Student: The target is an antibiotic biosynthesis monooxygenase from Conexibacter: MAGVVHIPWYATVFRQDRVAAALQEVAPIALRYGATEIQIHQSRDDRYRFTHMIWFESRLAWETFWEGPEMVQFRARYAGWYQVPVLYVWHEVIARYEVEPAEEAPVAVEAPAPAADEAA

The starting binder is a nanobody: QVKLEESGGGLVQAGGSLRLSCAASGSTDSIVVMGWFRQAPGKEREFVADIFDLTGSTYYADSVKGRFTIYRDNYKNTVYLQMNSLKPEDTAVYYCNASLEGSVEDYWGQGTQVTVSS

Modelled complex:
Amino acid sequence: MAGVVHIPWYATVFRQDRVAAALQEVAPIALRYGATEIQIHQSRDDRYRFTHMIWFESRLAWETFWEGPEMVQFRARYAGWYQVPVLYVWHEVIARYEVEPAEEAPVAVEAPAPAADEAA
Amino acid sequence: QVKLEESGGGLVQAGGSLRLSCAASGSTDSIVVMGWFRQAPGKEREFVADIFDLTGSTYYADSVKGRFTIYRDNYKNTVYLQMNSLKPEDTAVYYCNASLEGSVEDYWGQGTQVTVSS
Repeated sequence: MAGVVHIPWYATVFRQDRVAAALQEVAPIALRYGATEIQIHQSRDDRYRFTHMIWFESRLAWETFWEGPEMVQFRARYAGWYQVPVLYVWHEVIARYEVEPAEEAPVAVEAPAPAADEAA
Repeated sequence: QVKLEESGGGLVQAGGSLRLSCAASGSTDSIVVMGWFRQAPGKEREFVADIFDLTGSTYYADSVKGRFTIYRDNYKNTVYLQMNSLKPEDTAVYYCNASLEGSVEDYWGQGTQVTVSS
């Protein structure tokens, strides 16, 4: 069953820019595990706070990625850069809405799926 | 067990350039990132630039992007910060920092003063 995981990274003192960089380096690996979309948000209200969102086709795919060699190595390599425990939460997507760009994008009026640019 | 020694600070006119150096010694094989932070009088210490050991990828604070360049030598034990188009706002003590794989502790240099006059 498809869903989205929210991973709440919180940087330790002075590491907010390092966490931002490290997350961008590792994030694309989720695509090899069946992720369909990845977004990493850094809060403007608190630059230490990140919401790392990954859409997966199944919870098993998410768990395989999270416990896979790349993410296990990532967490070990950068231990001390982020606060633990990392309390991720798995979600069902219950709605999605999108405004169609008027002049520069293809005309696509689409499914509520999170990957609208390909999944429509 | 890592020691960091900065050099290259000084007084420079606005619009000028300086190059900072940071030499790492000791147990350097486990360094995953080296970088620069700075602290102006009365302000909090802030990030300036990083270079990641494994990928060589570089990252910069918005306030210095396009003016500062971080790079390292072929043996990855010395990191440089080329600072161009310097502004009075760049006046600060610049600290070299290294983070080691799996460690919660960072290593810091003693700092080098950069003063930009108008």

Where do they meet?

Tutor: The site combines the target's helical residues D17, R18, A21, A22, Q24, E25, A76, R77 and Y78 with its loop residues F14, R15, A79, G80 and W81. The nanobody uses all three CDRs and some framework, and its numbering is sequential along the chain. Every structure and outcome here is computed, and none is confirmed by experiment.

Student: The starting nanobody is our working design, then. What does G35->E do in CDR1?

Tutor: It is predicted to be strongly deleterious. G35 only grazes the target's R18, and with glutamate the complex cannot be modelled reliably. An acid near arginine sounds attractive, but there may be no room for it.

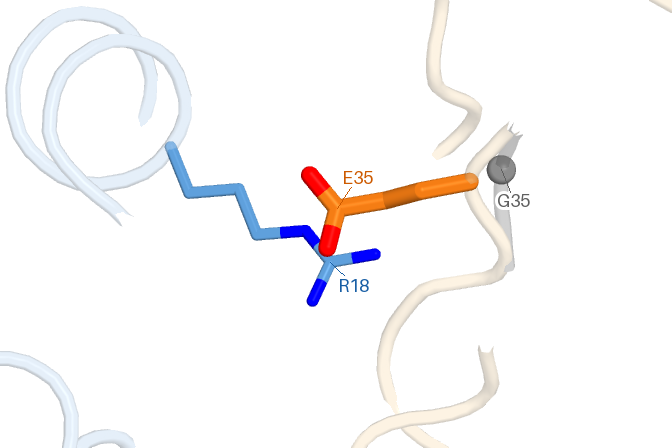
G35->E overlaid on the earlier pose near target R18, with the old side chain gray, the new one orange and target residues blue. These views use one predicted model apiece and draw its polar contacts as dashes; the text counts only contacts that most of the models share.

Student: What about F52->L + L54->Q in CDR2?

Tutor: The predicted effect is strongly negative. F52 lies against the target's A21, Y78 and W81, while L54 just brushes R77. The variant has no dependable pose. Disturbing that hydrophobic packing is a plausible cause, but the two mutations are not separated.

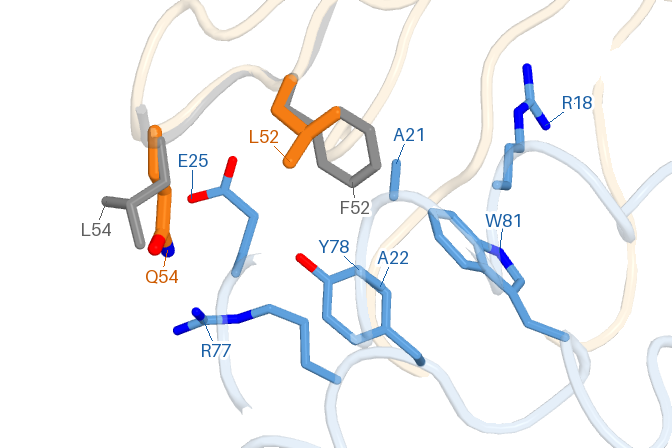
F52->L + L54->Q overlaid on the earlier pose, with target A21, R77, Y78 and W81.

Student: And S103->R in CDR3?

Tutor: It is predicted to be neutral. Serine skims the target's A79 and G80, and arginine skims only A79, so the new charge finds no partner.

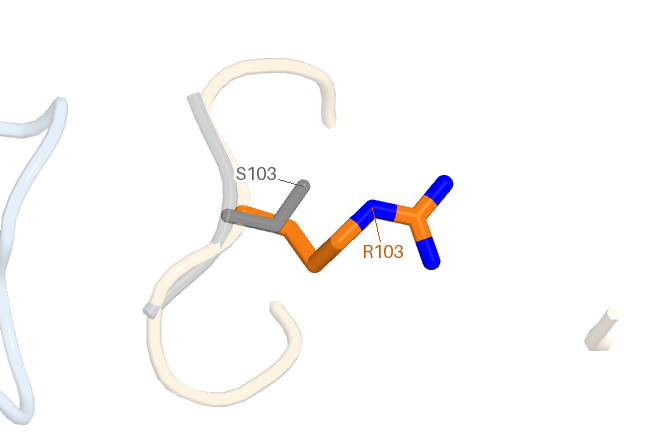
S103->R, with no target residue close enough to draw.

Student: Next door, what does G102->Y do?

Tutor: The prediction hardly moves. Tyrosine keeps glycine's backbone hydrogen bond to the target's R77 and adds packing on A76 and R77, and binder L54 also settles against R77. The extra contact brings no evident benefit, so G102 stays.

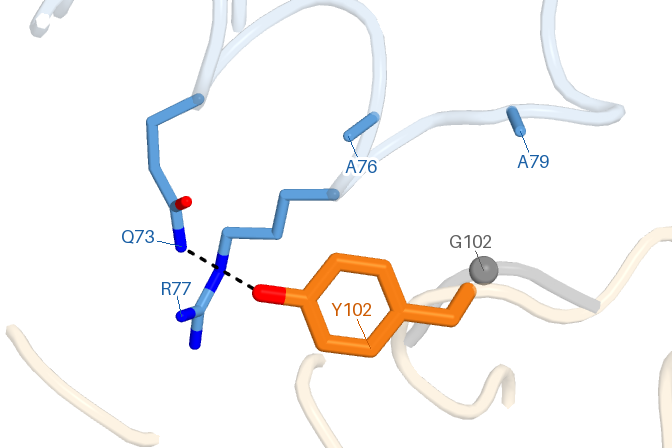
G102->Y beside target Q73, A76, R77 and A79.

Student: How does F52->P fare?

Tutor: It is predicted to be highly deleterious, with no convincing binding mode. Proline probably cannot cover the target's A21, Y78 and W81 as phenylalanine does, and it may also distort CDR2.

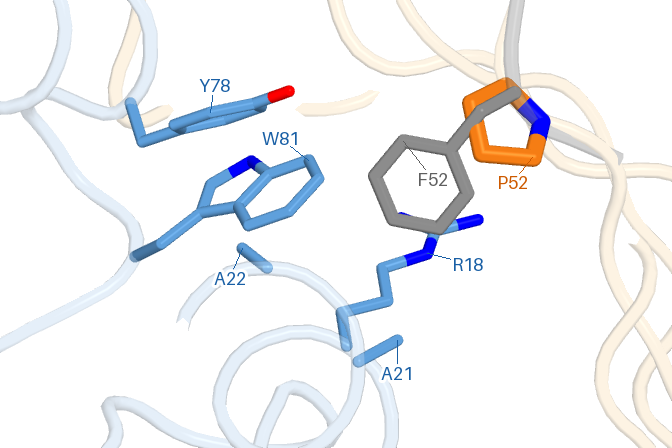
F52->P overlaid on the earlier pose, with target A21, Y78 and W81.

Student: What about S103->N + D106->P in CDR3?

Tutor: The predicted effect is negative, and the placement becomes uncertain. S103 contributes little contact, whereas D106 forms salt bridges with the target's R15 and R18. Proline removes that charge and constrains the backbone, making it the likelier culprit of the two.

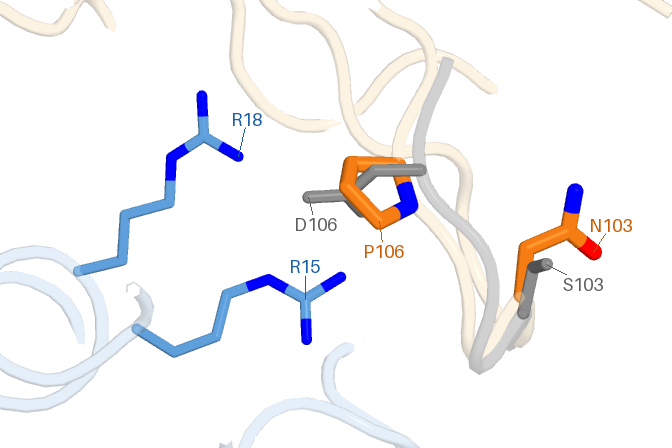
S103->N + D106->P near target R15 and R18.

Student: And V32->Y + Y59->M, in CDR1 and CDR2?

Tutor: That pair is predicted to be strongly deleterious. V32 nestles against the target's R77, Y78 and W81, while Y59 rests on A21 and hydrogen-bonds to E25. No trustworthy pose emerges. Tyrosine could crowd the first spot, and methionine lacks the hydroxyl used at the second.

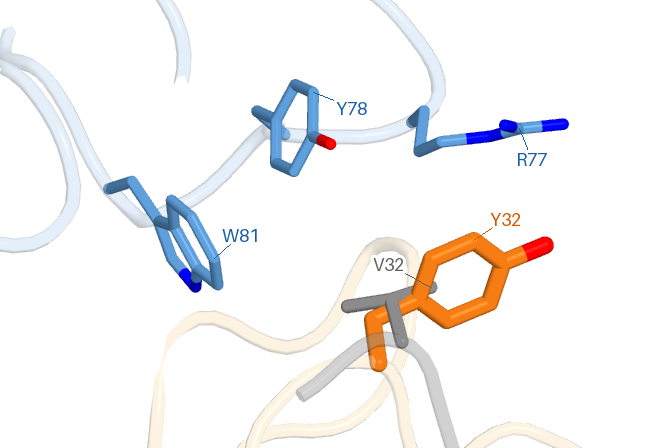
V32->Y beside target R77, Y78 and W81.

Student: What happens with L54->Y + S99->P, in CDR2 and CDR3?

Tutor: Together they are predicted to be neutral. Y54 packs on the target's R77, and P99 trades serine's hydrogen bond to W81 for packing on R18 while still touching W81. Binder S103 and E105 gain backbone hydrogen bonds to R15, but E101 loses its salt bridge to R77 and G102 its backbone bond. The gains and losses seem to cancel.

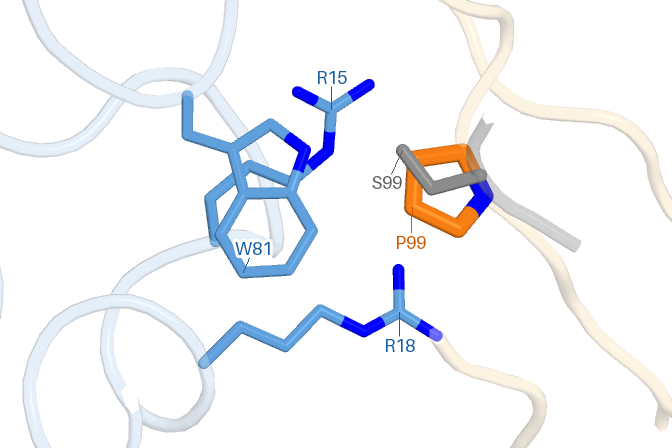
S99->P near target R15, R18 and W81.

Student: What about F52->A?

Tutor: The predicted effect is strongly negative, and the nanobody has no well-defined placement. A methyl group probably leaves a gap where the ring met the target's A21, Y78 and W81.

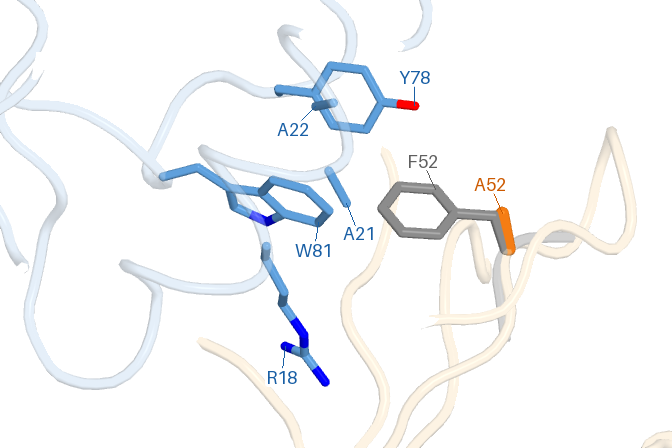
F52->A overlaid on the earlier pose, with target A21, Y78 and W81.

Student: And S57->N + E101->D, in CDR2 and CDR3?

Tutor: This pair is predicted to be beneficial and becomes the working design. N57 keeps serine's hydrogen bond to the target's E25 and adds packing there. The shorter D101 still lies against R77 but lacks the salt bridge, and framework W108 loses its packing on target F14. A closer fit at E25 may help, though the contacts do not clearly explain the gain or assign it to either mutation.

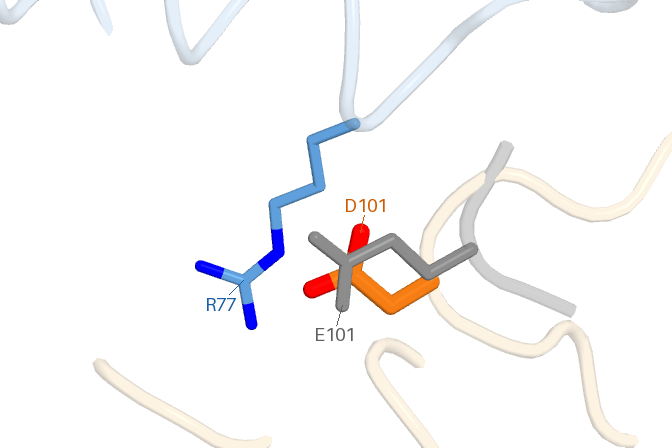
E101->D beside target R77.

Student: On that background, what does S99->G do?

Tutor: It is predicted to be neutral. Serine's hydrogen bond and packing with the target's W81 disappear, and glycine merely grazes R18. Apparently serine contributes little here.

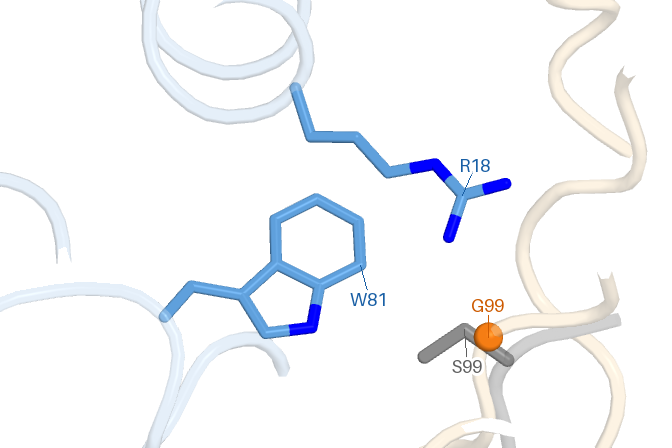
S99->G near target R18 and W81.

Student: How about D50->S + D106->S, in CDR2 and CDR3?

Tutor: The prediction is strongly negative, without a credible pose. D50 forms a salt bridge with the target's R18, and D106 with both R15 and R18. Removing both acids probably leaves these arginines without enough countercharge.

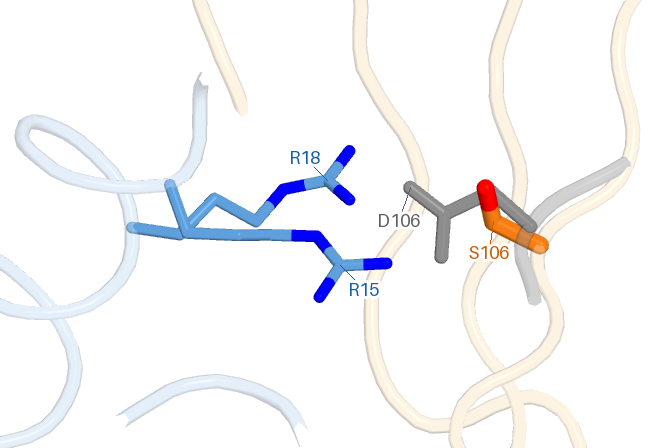
D106->S overlaid on the earlier pose, with target R15 and R18.

Student: What does F52->M do?

Tutor: It is predicted to be neutral, so F52 stays in the working design. Phenylalanine here contacts the target's A21, A22, E25, Y78 and W81, and methionine reaches all but A21. Binder V32 gains packing on W81, while N57 loses its packing on E25. A long, flexible hydrophobic side chain seems able to replace the ring.

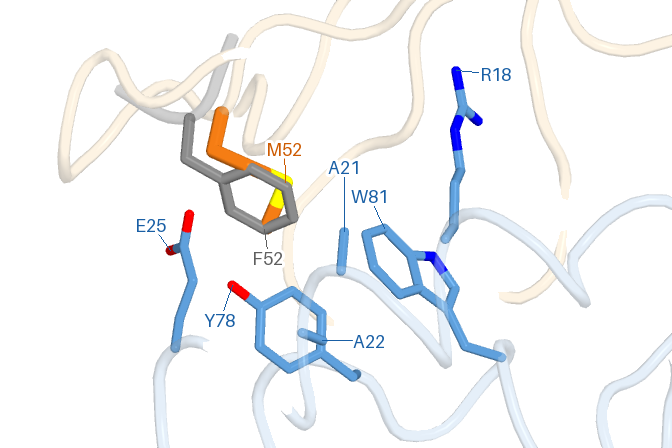
F52->M among target A21, A22, E25, Y78 and W81.

Student: And F52->L + N97->E, in CDR2 and CDR3?

Tutor: They are predicted to be highly deleterious, leaving the binding mode unresolved. Branched leucine may fit the F52 patch poorly, and glutamate may be too long to replace N97's hydrogen bond to the target's R18. Leucine has appeared only in pairs, so its own effect is uncertain.

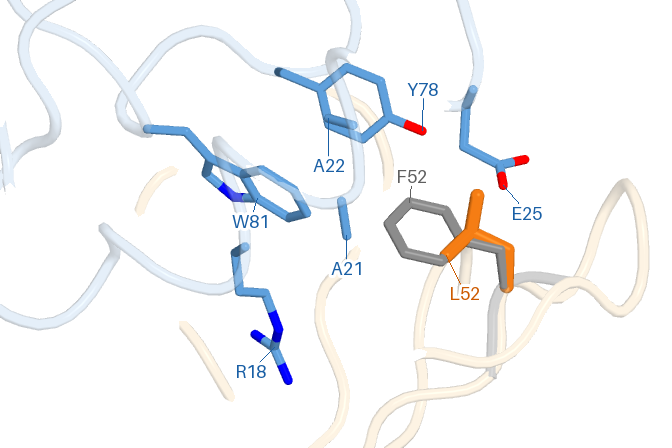
F52->L overlaid on the earlier pose, with target A21, A22, E25, Y78 and W81.

Student: What about F52->N + G102->E?

Tutor: The predicted effect is strongly negative, again with no reliable complex. Asparagine is short and polar for the patch around the target's Y78 and W81. G102 bonds to R77 through its backbone and tolerates tyrosine, so position 52 is the stronger suspect, though glutamate could contribute.

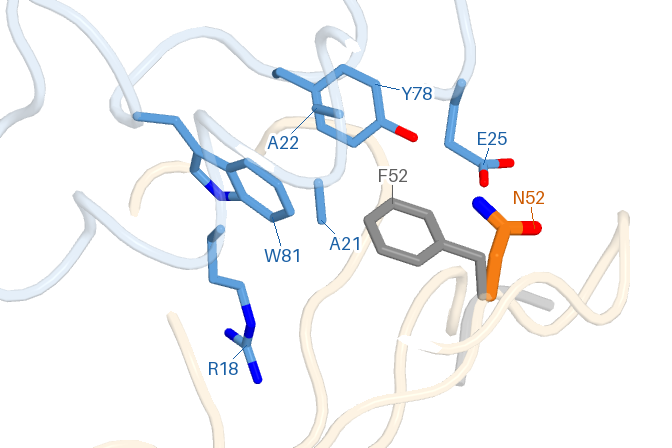
F52->N overlaid on the earlier pose, with target A21, A22, E25, Y78 and W81.

Student: How does L54->M + T55->V fare in CDR2?

Tutor: It is predicted to be deleterious. M54, like leucine, only brushes the target's R77. T55 hydrogen-bonds to E25 and packs on it, whereas valine makes no lasting contact, and N57 also loses its packing there. Valine resembles threonine in shape, so the missing hydroxyl is a likely cause.

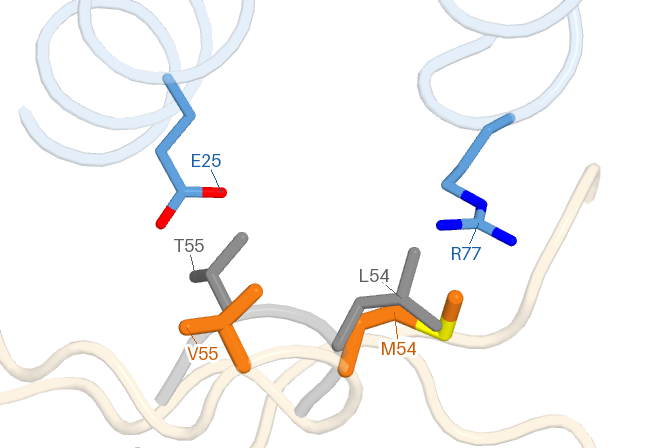
L54->M + T55->V near target E25 and R77.

Student: What does S99->D do?

Tutor: It is predicted to be strongly beneficial and joins the working design. Aspartate keeps the hydrogen bond and packing with the target's W81 and adds salt bridges to R15 and R18. Binder D106 gives up its bridge to R18 but packs on R15, V32 gains packing on W81, and N57 loses it on E25. Since glycine is neutral at 99, the benefit probably comes from placing a charge within reach of both arginines.

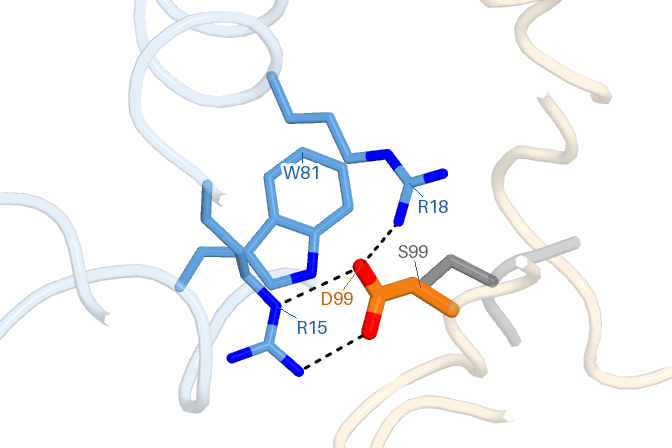
S99->D with target R15, R18 and W81.

Student: And D50->L + F52->M in CDR2?

Tutor: The predicted effect is strongly positive, and both are carried forward. L50 gives up the salt bridge to the target's R18 but packs on both D17 and R18. M52 covers phenylalanine's contacts plus A22. Binder F37 gains packing on F14 and T55 on E25, while D106 loses its bridge to R15.

With D99 now pairing with R18, position 50 may be free to favor nonpolar packing. The earlier neutral result for F52->M points toward leucine, but that was a different background, so the credit stays with the pair.

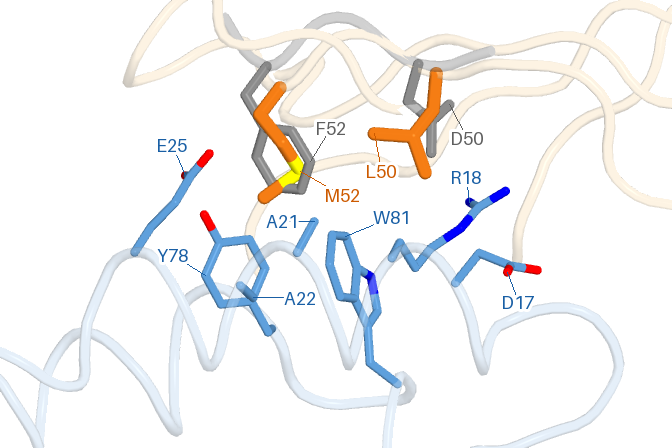
D50->L + F52->M with target D17, R18, A21, A22, E25, Y78 and W81.

Student: What about V32->I + D99->S?

Tutor: That variant is predicted to be deleterious. I32 touches the same target residues as valine: R77, Y78 and W81. S99 hydrogen-bonds to R18 and packs on W81, but loses both salt bridges and the hydrogen bond to W81. Binder D106 regains its bridge to R15 and several packing contacts shift, evidently without compensating. This fits the value of aspartate at 99, although isoleucine may share the blame.

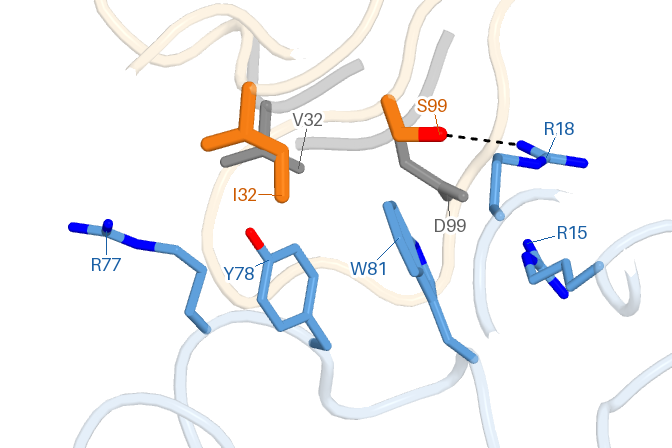
V32->I + D99->S with target R15, R18, R77, Y78 and W81.

Student: Which design comes out best overall?

Tutor: The one carrying D50->L + F52->M + S57->N + S99->D + E101->D: QVKLEESGGGLVQAGGSLRLSCAASGSTDSIVVMGWFRQAPGKEREFVALIMDLTGNTYYADSVKGRFTIYRDNYKNTVYLQMNSLKPEDTAVYYCNADLDGSVEDYWGQGTQVTVSS

Its interface is modelled with confidence and is predicted to be far better than the starting one. In this model, D101 also forms a salt bridge with the target's R77.

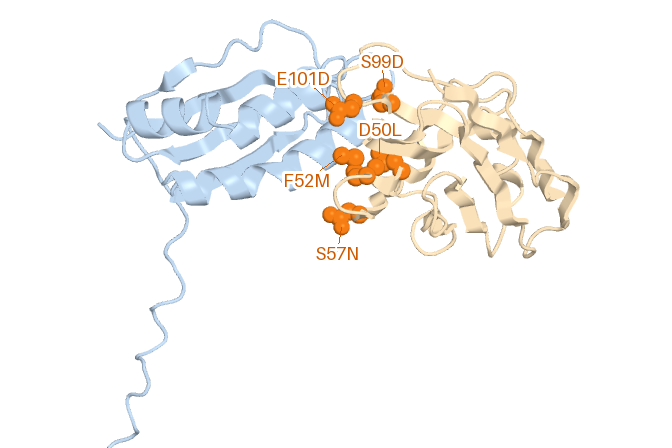
The whole final complex, with the target pale blue, the binder pale orange and side chains that differ from the start as orange spheres.

Student: So what does this target want from a binder?

Tutor: The predictions favor an aspartate at binder position 99, where it reaches the target's R15, R18 and W81. They favor phenylalanine or methionine at 52, against A21, Y78 and W81, with a compact hydrophobic residue such as V32 also meeting W81. With D99 present, leucine at 50 alongside M52 does well. Hydrogen-bond donors at 55, 57 and 59 suit the target's E25. Binder D101 and the backbone of G102 engage R77, while framework F37, R45 and W108 cover F14.

They disfavor alanine or proline at 52 and glutamate at 35. Paired mutations also caution against leucine or asparagine at 52, losing the hydroxyl at 55, or stripping acids from around R15 and R18 without a replacement. Larger side chains at 102 and 103 bring no predicted gain.